Q: The target is a DUF424 domain-containing protein from Candidatus Micrarchaeota, possibly just one domain of it: MSLYLKVHENKEGRVIAVCDGDLIGKVLTDGNAHMDLDRYRGFYVGKEVEDGEVKKELTTFSSINMVGKHAVGIALEMGLANKQDVMYIKNIPYIQIYKI

The starting binder is a nanobody, numbered sequentially along its chain: QVQLQESGGGLVQAGGSLRLSCAASGNTSSYNFMGWYRQAPGKEREFVAGIARVGVAFYADSVKGRFTISRDNAKNTVYLQMNSLKPEDTAVYYCAVGPYASDRLNPDKLYWGQGTQVTVSS

Predicted starting complex, target first:
């Protein structure tokens, strides 16, 4: 099970992007919602990683942005979000987590 | 806190195209959703299109297929490519930002730009 991880760090904060490996390159459409993981692959594709590295990077963040059952599952397992915060497009979960 | 800089409005003939831009700066890491709304004279402000940092985009039925929303996450900038413009697209277009894509229909949870006029003549 592979995941893609990219950490975007700048003066405005630390933004972490995680996506299930099999979703990269897909375009998902569900009613008036649209997610183009081909166009936006550069947000997610830094390096291919295992769960342990994702968990390590998720300990410090300004925001976390995740797409896919495996990626979102890690955040739920770590207690960073609740199931009710999870959103869906074509039955693919995604989530946005912020440190306020 | 967050500052919004809108650009790209103007006068265009029906069938033409315009591209709107909105750059967000300042404390932007908590504002994941960016979108465009419009208000024509005598009408209520309505959602046009929006996109979240994760890449999910939403469109109003009236613009689907003609308008394309995109964002540059590194620049915190949202773009609205408006093609096949019609006179009924004439409005002040407002950039707005908020914490969640689900807030796109909740104006009280959004920060609003100053607006830019789009006028489509026949």
């Amino acid at each position: 099970m592979s995941l893609y991880l990219k950490v975007h760090e700048n003066k405005e904060g630390r933004v972490i992007a995680v996506c299930d490996g099999d979703l990269i390159g897909k375009v998902l459409t569900d009613g008036n919602a649209h997610m183009d993981l081909d166009r936006y692959r550069g947000f997610y594709v830094g390096k291919e990683v295992e769960d342990g590295e994702v968990k390590k990077e998720l300990t410090t963040f300004s925001s976390i942005n995740m797409v896919g059952k495996h990626a979102v599952g890690i955040a739920l397992e770590m207690g960073l979000a609740n199931k009710q915060d999870v959103m869906y497009i074509k039955n693919i979960p995604y989530i946005q987590i912020y440190k306020i | 806190q967050v500052q919004l800089q809108e650009s790209g409005g103007g006068l265009v003939q029906a069938g033409g195209s315009l591209r709107l831009s909105c750059a967000a700066s300042g404390n932007t890491s908590s504002y994941n959703f960016m979108g465009w709304y419009r208000q024509a004279p005598g009408k209520e402000r309505e959602f046009v299109a929006g996109i979240a940092r994760v890449g999910v985009a939403f469109y109003a039925d009236s613009v689907k297929g003609r308008f394309t929303i995109s964002r540059d996450n590194a620049k915190n900038t949202v773009y609205l490519q408006m093609n096949s413009l019609k006179p009924e697209d004439t409005a002040v277009y407002y950039c707005a930002v908020g914490p969640y894509a689900s807030d796109r229909l909740n104006p009280d949870k959004l920060y609003w730009g100053q607006g830019t006029q789009v006028t489509v003549s026949s």

What is the site like?

A: The target offers helix residues Phe43 and Tyr44, strand residues including Ala33 to Met35, Asn65, Tyr94, Gln96 and Tyr98, and loop residues such as Glu12, Asn32 and Tyr40. The nanobody meets them largely through CDR2. All structures and binding changes here are predictions, not measurements.

Each mutant is compared with the reference, the best design so far. Edited residues are the binder's, and their partners are the target's.

Q: Ala52 in CDR2 only grazes Gln96. Is Ala52→Pro expected to keep, gain or lose binding?

A: It is predicted to lose a great deal, and no reliable pose emerges. Proline's ring may distort the loop's backbone.

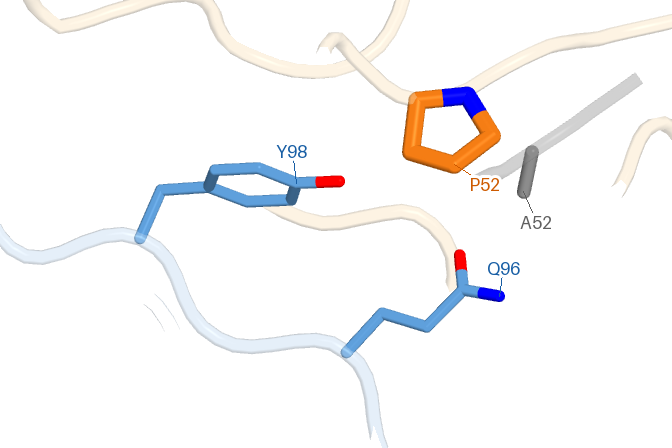
Ala52→Pro beside Gln96 and Tyr98, with the old side chain gray, the new one orange and target residues blue. Each close-up shows one of several predicted models, with close polar atoms joined by dashes; a bond that most other predictions lack is treated as absent in the text.

Q: Should Ala52→Ser, at that same light contact, go into affinity maturation?

A: No; predicted binding drops sharply, again with an uncertain pose. The contacts don't explain it, though the position may need something small and nonpolar.

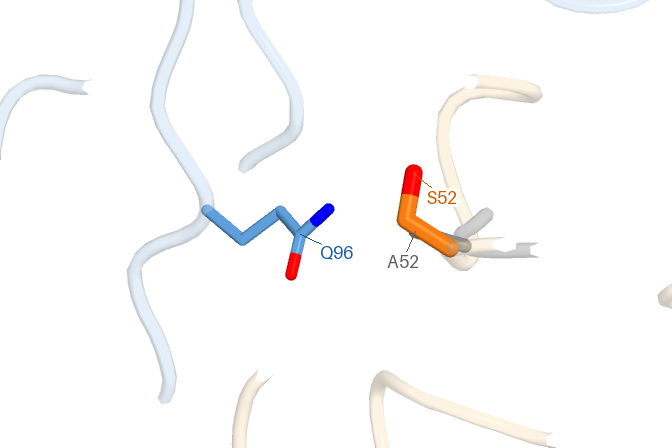
Ala52→Ser with target Gln96.

Q: Val54 in CDR2 rests against Asn65 and Tyr94, and its backbone hydrogen-bonds to Tyr44. Would Val54→Ala help or hurt?

A: Hurt, by the prediction, and the binder cannot be placed with confidence. Removing two methyl groups probably leaves a gap.

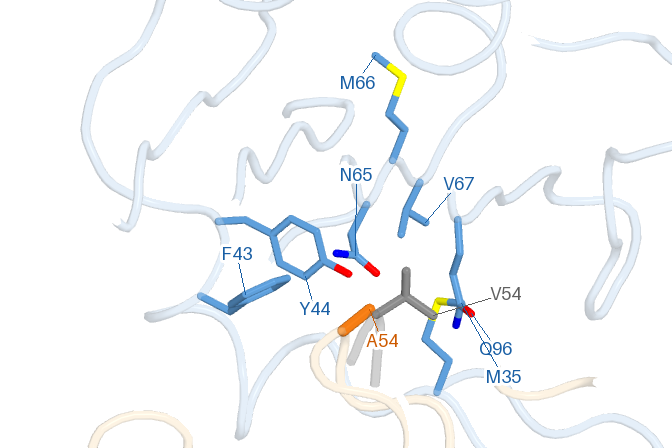
Val54→Ala among target residues including Tyr44, Asn65 and Gln96.

Q: Pro99 in CDR3 brushes Gln96 and Tyr98. Would Pro99→Lys bind better or worse than the reference?

A: About the same, as modelled. Lysine lies against Tyr98 and adds a backbone hydrogen bond to it, while binder Lys64 loses its bond to target Asn32. These changes may cancel.

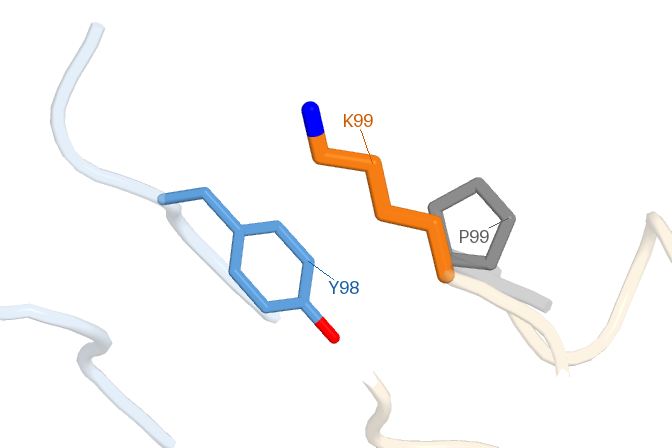
Pro99→Lys with target Tyr98.

Q: Phe58 in CDR2 covers Ala33. How should Phe58→Met rank?

A: Level with the reference in predicted binding. Methionine covers Ala33 too, so an aromatic ring seems unnecessary.

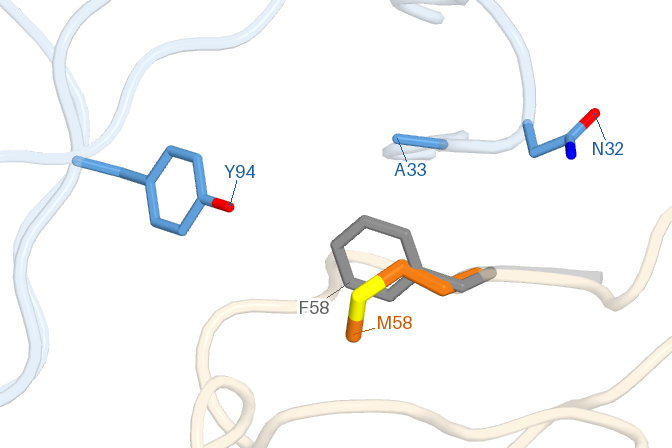
Phe58→Met with target Asn32, Ala33 and Tyr94.

Q: Is Phe58→Ser, over that same Ala33, likely to keep, gain or lose binding?

A: Likely to lose it, with no dependable pose. Serine is presumably too short and polar to shield the alanine.

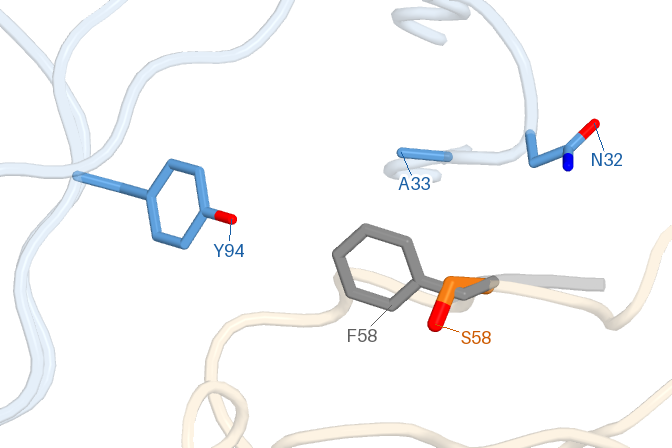
Phe58→Ser with target Asn32, Ala33 and Tyr94.

Q: Thr28 in CDR1 hydrogen-bonds to Glu12, and Val54 sits against Asn65 and Tyr94. Should Thr28→Ser/Val54→Lys go into maturation?

A: No; computed binding falls steeply and the pose is unresolved. Burying lysine's charge could be costly, but the two edits' effects cannot be separated.

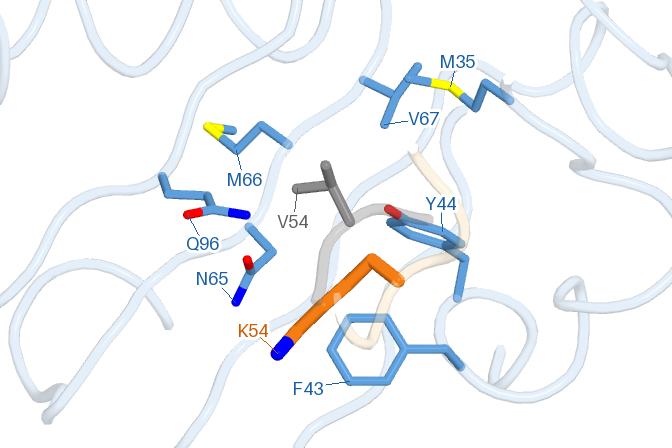
Val54→Lys among target residues including Phe43, Tyr44 and Asn65.

Q: Arg53 in CDR2 leans on Phe43 and Asn65. Would Arg53→Tyr help or hurt?

A: It is predicted to hurt badly, leaving no convincing pose. A broad, rigid ring may not fit where a flexible chain does.

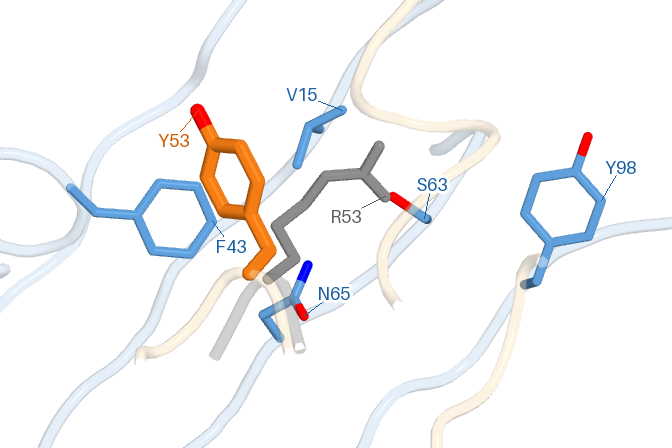
Arg53→Tyr with target Val15, Phe43 and Asn65.

Q: Gly55 in CDR2 skims His34, Met35, Asp36 and Tyr40. Would Gly55→Asp bind better or worse?

A: Worse than the reference, in the model, and its placement is uncertain. Aspartate may crowd this spot or repel Asp36.

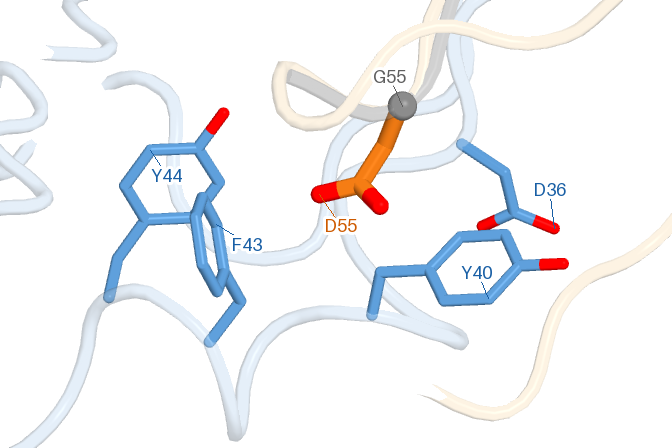
Gly55→Asp with target Asp36, Tyr40, Phe43 and Tyr44.

Q: Ser29 in CDR1 makes faint contact with Glu12, Ser62 and Ser63. Where should Ser29→Gln rank?

A: Level with the reference, as predicted. Glutamine reaches Glu12 and Ser62 more fully, but touching such polar residues apparently adds little.

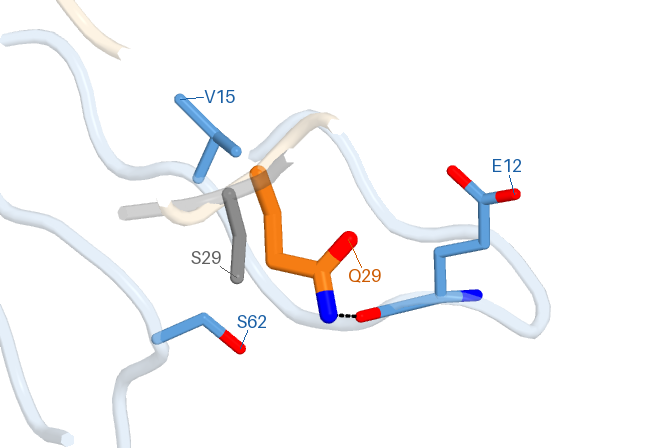
Ser29→Gln with target Glu12, Val15 and Ser62.

Q: With Arg53 against Phe43 and Asn65, is Arg53→Met expected to keep, gain or lose binding?

A: It is expected to gain a great deal, and becomes the reference. Methionine keeps the Phe43 contact but leaves Asn65. Binder Ser29 now meets Tyr98 and binder Asn32 hydrogen-bonds to Asn65, while binder Thr28 lets go of Glu12 and binder Asn73 of Phe43. A flexible, uncharged chain probably suits this hydrophobic patch better than arginine.

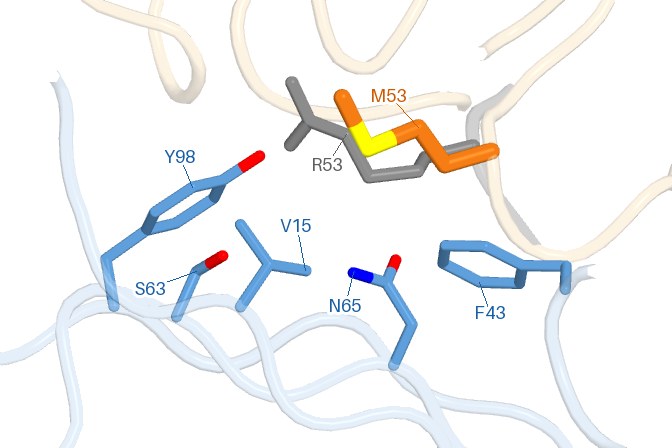
Arg53→Met with target Val15, Phe43 and Asn65.

Q: Met53 rests on Phe43, and Ala101 in CDR3 has a backbone hydrogen bond to Gln96. Should Met53→Ile/Ala101→Tyr go into maturation?

A: No; predicted binding is far weaker. Isoleucine contacts Phe43 and Asn65, but Tyr101 hardly reaches Gln96. Hydrogen bonds from binder Asn32 to Tyr98 and from binder Lys64 to target Asn32 also vanish. Isoleucine's branching or tyrosine's bulk could be responsible.

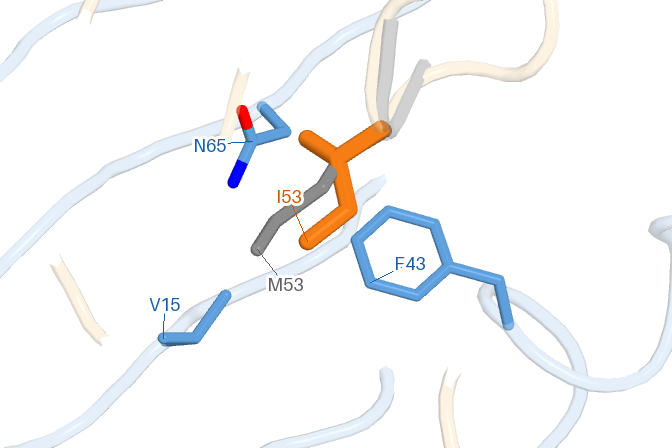
Met53→Ile with target Val15, Phe43 and Asn65.

Q: Val56 in CDR2 nestles against Met35 and Tyr94, and Tyr100 in CDR3 against Gln96 and Tyr98. Would Val56→Trp/Tyr100→Phe help or hurt?

A: Hurt greatly, the prediction says, with no trustworthy pose. Tryptophan may overfill valine's space, though the lost hydroxyl at 100 could also matter.

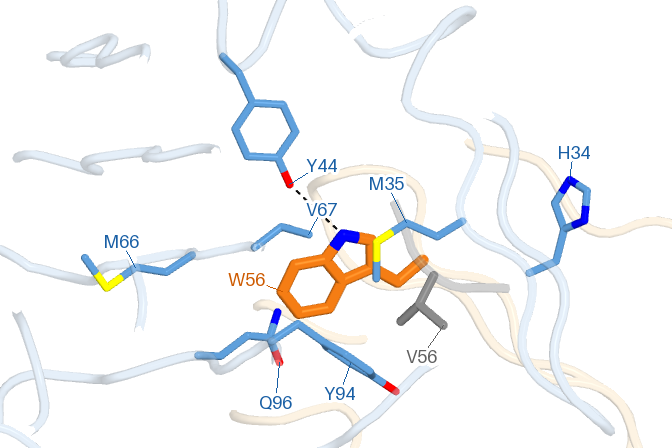
Val56→Trp among target residues including Met35, Tyr94 and Gln96.

Q: Phe58 still covers Ala33. Would Phe58→Tyr bind better or worse?

A: Better, as computed, so it joins Met53 in the reference. The ring stays on Ala33 and gains a hydrogen bond to Tyr94, plausibly the source of the improvement. Binder Ser29 and Met53 add backbone bonds to Glu12 and Tyr40 respectively, and Met53 touches Asn65. Meanwhile Ser29 leaves Tyr98, and binder Asn32 loses its bonds to Asn65 and Tyr98.

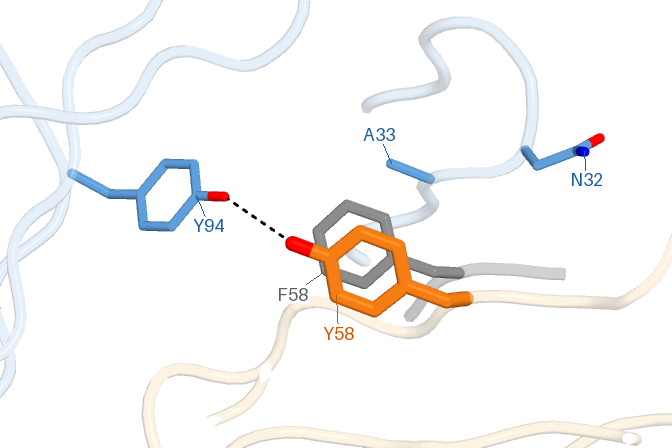
Phe58→Tyr with target Asn32, Ala33 and Tyr94.

Q: Val56 now lies against Tyr94. How should Val56→Pro rank?

A: Far below the reference in predicted binding, without a credible pose. Proline may bend the backbone just before binder Ala57 and Tyr59, which pair with the target's main chain.

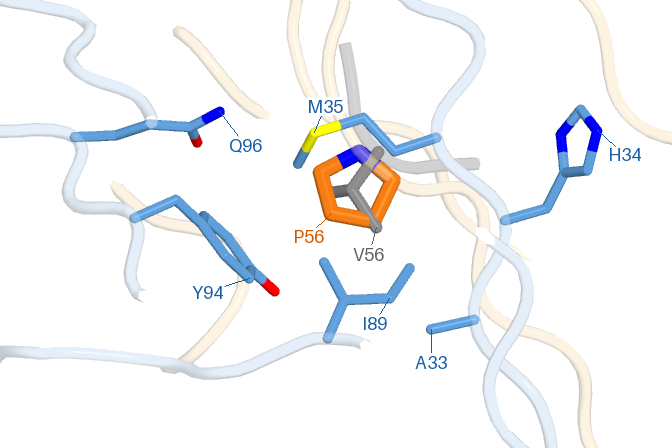
Val56→Pro among target residues including His34, Met35 and Tyr94.

Q: Tyr58 covers Ala33 and bonds to Tyr94, while Tyr100 now only grazes Gln96 and Tyr98. Is Tyr58→Phe/Tyr100→Asp likely to keep, gain or lose binding?

A: Likely to gain, and both edits enter the reference. Phe58 keeps Ala33 but gives up the Tyr94 bond, and Asp100 hydrogen-bonds to Tyr98. Binder Asn32 shifts from Gln96 to Tyr98, and binder Val54 picks up Gln96.

Only Asp100 distinguishes this mutant from the earlier Arg53→Met reference, which points to aspartate as the useful edit. A short hydrogen-bond acceptor may serve better than a loosely placed ring.

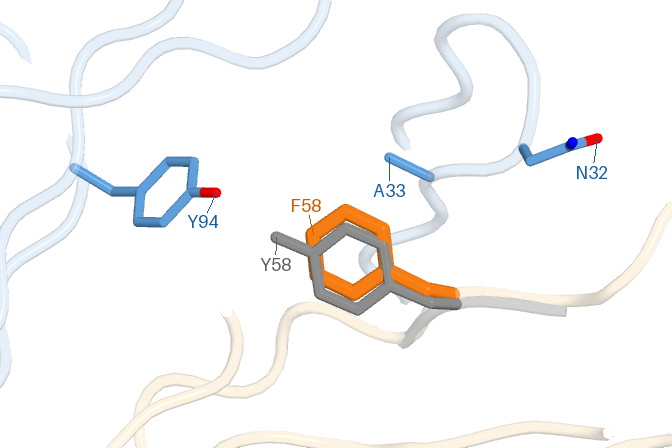
Tyr58→Phe with target Asn32, Ala33 and Tyr94.

Q: Met53 contacts Val15 and Phe43, with a backbone bond to Tyr40. Tyr59 in CDR2 lies on His34 and bonds through its backbone to target Asn32. Should Met53→Asn/Tyr59→Ile go into maturation?

A: No; it seems to undermine predicted binding. Asn53 keeps the Tyr40 bond but loses both hydrophobic contacts. Ile59 keeps His34, which binder Ala57 now also leans on, but loses the Asn32 bonds. Either loss could explain the decline.

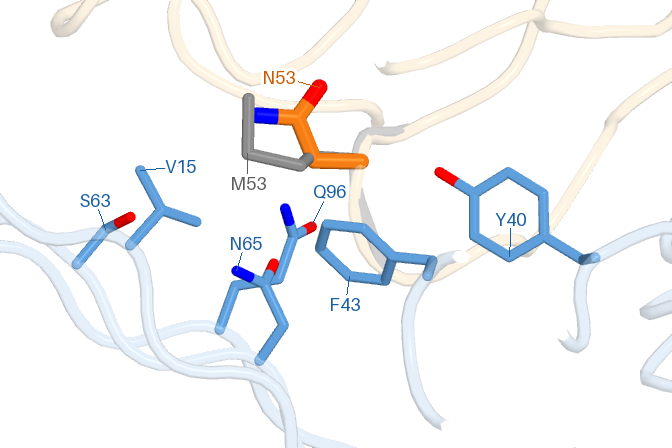
Met53→Asn with target Val15, Tyr40 and Phe43.

Q: Val54 now fits against Asn65, Tyr94 and Gln96, with backbone bonds to Tyr44 and Asn65. Would Val54→Ala help or hurt in this reference?

A: It is predicted to hurt severely. Alanine retains only the Tyr44 bond. Binder Met53, Arg71 and Asn73 each lose an interaction with Tyr40, although binder Ile51 gains one and binder Asn32 bonds to Asn65 and Gln96. Valine's bulk probably seats the whole loop.

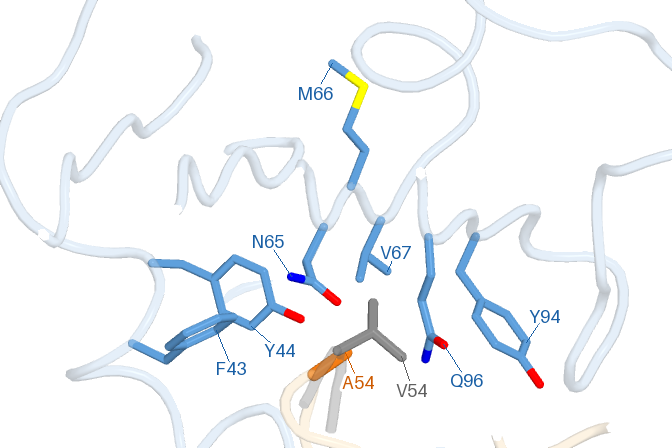
Val54→Ala among target residues including Tyr44, Asn65, Tyr94 and Gln96.

Q: Which design is best overall?

A: The one carrying Arg53→Met/Tyr100→Asp, with position 58 back at phenylalanine. It is predicted to bind far better than the start, with a confidently modelled interface.

Its sequence is: QVQLQESGGGLVQAGGSLRLSCAASGNTSSYNFMGWYRQAPGKEREFVAGIAMVGVAFYADSVKGRFTISRDNAKNTVYLQMNSLKPEDTAVYYCAVGPDASDRLNPDKLYWGQGTQVTVSS

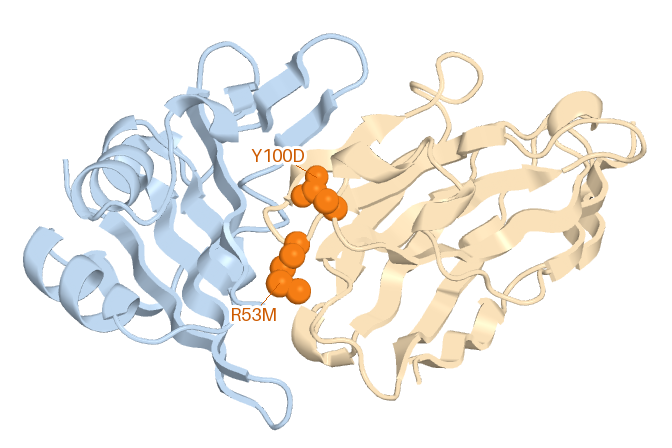
The whole final complex, with the target pale blue, the binder pale orange and side chains that differ from the start as orange spheres.

Q: What does this target want from a binder?

A: The predictions favor an interface carried by CDR2. They prefer flexible, nonpolar methionine at binder position 53 against target Val15 and Phe43, and compact valines at 54 and 56 around target Tyr94. Binder Ala57 and Tyr59 pair their backbones with target His34 and Asn32. Position 58 needs a sizeable side chain over target Ala33, and tyrosine there can also bond to Tyr94. In CDR3, aspartate at 100 is favored opposite target Tyr98; its combination with Tyr58 is untested.

They disfavor proline at 52 or 56, serine at 52 or 58, tyrosine at 53, alanine at 54 and aspartate in place of Gly55. Isoleucine or asparagine at 53, lysine at 54 and tryptophan at 56 are suspect too, though each appears only alongside another edit.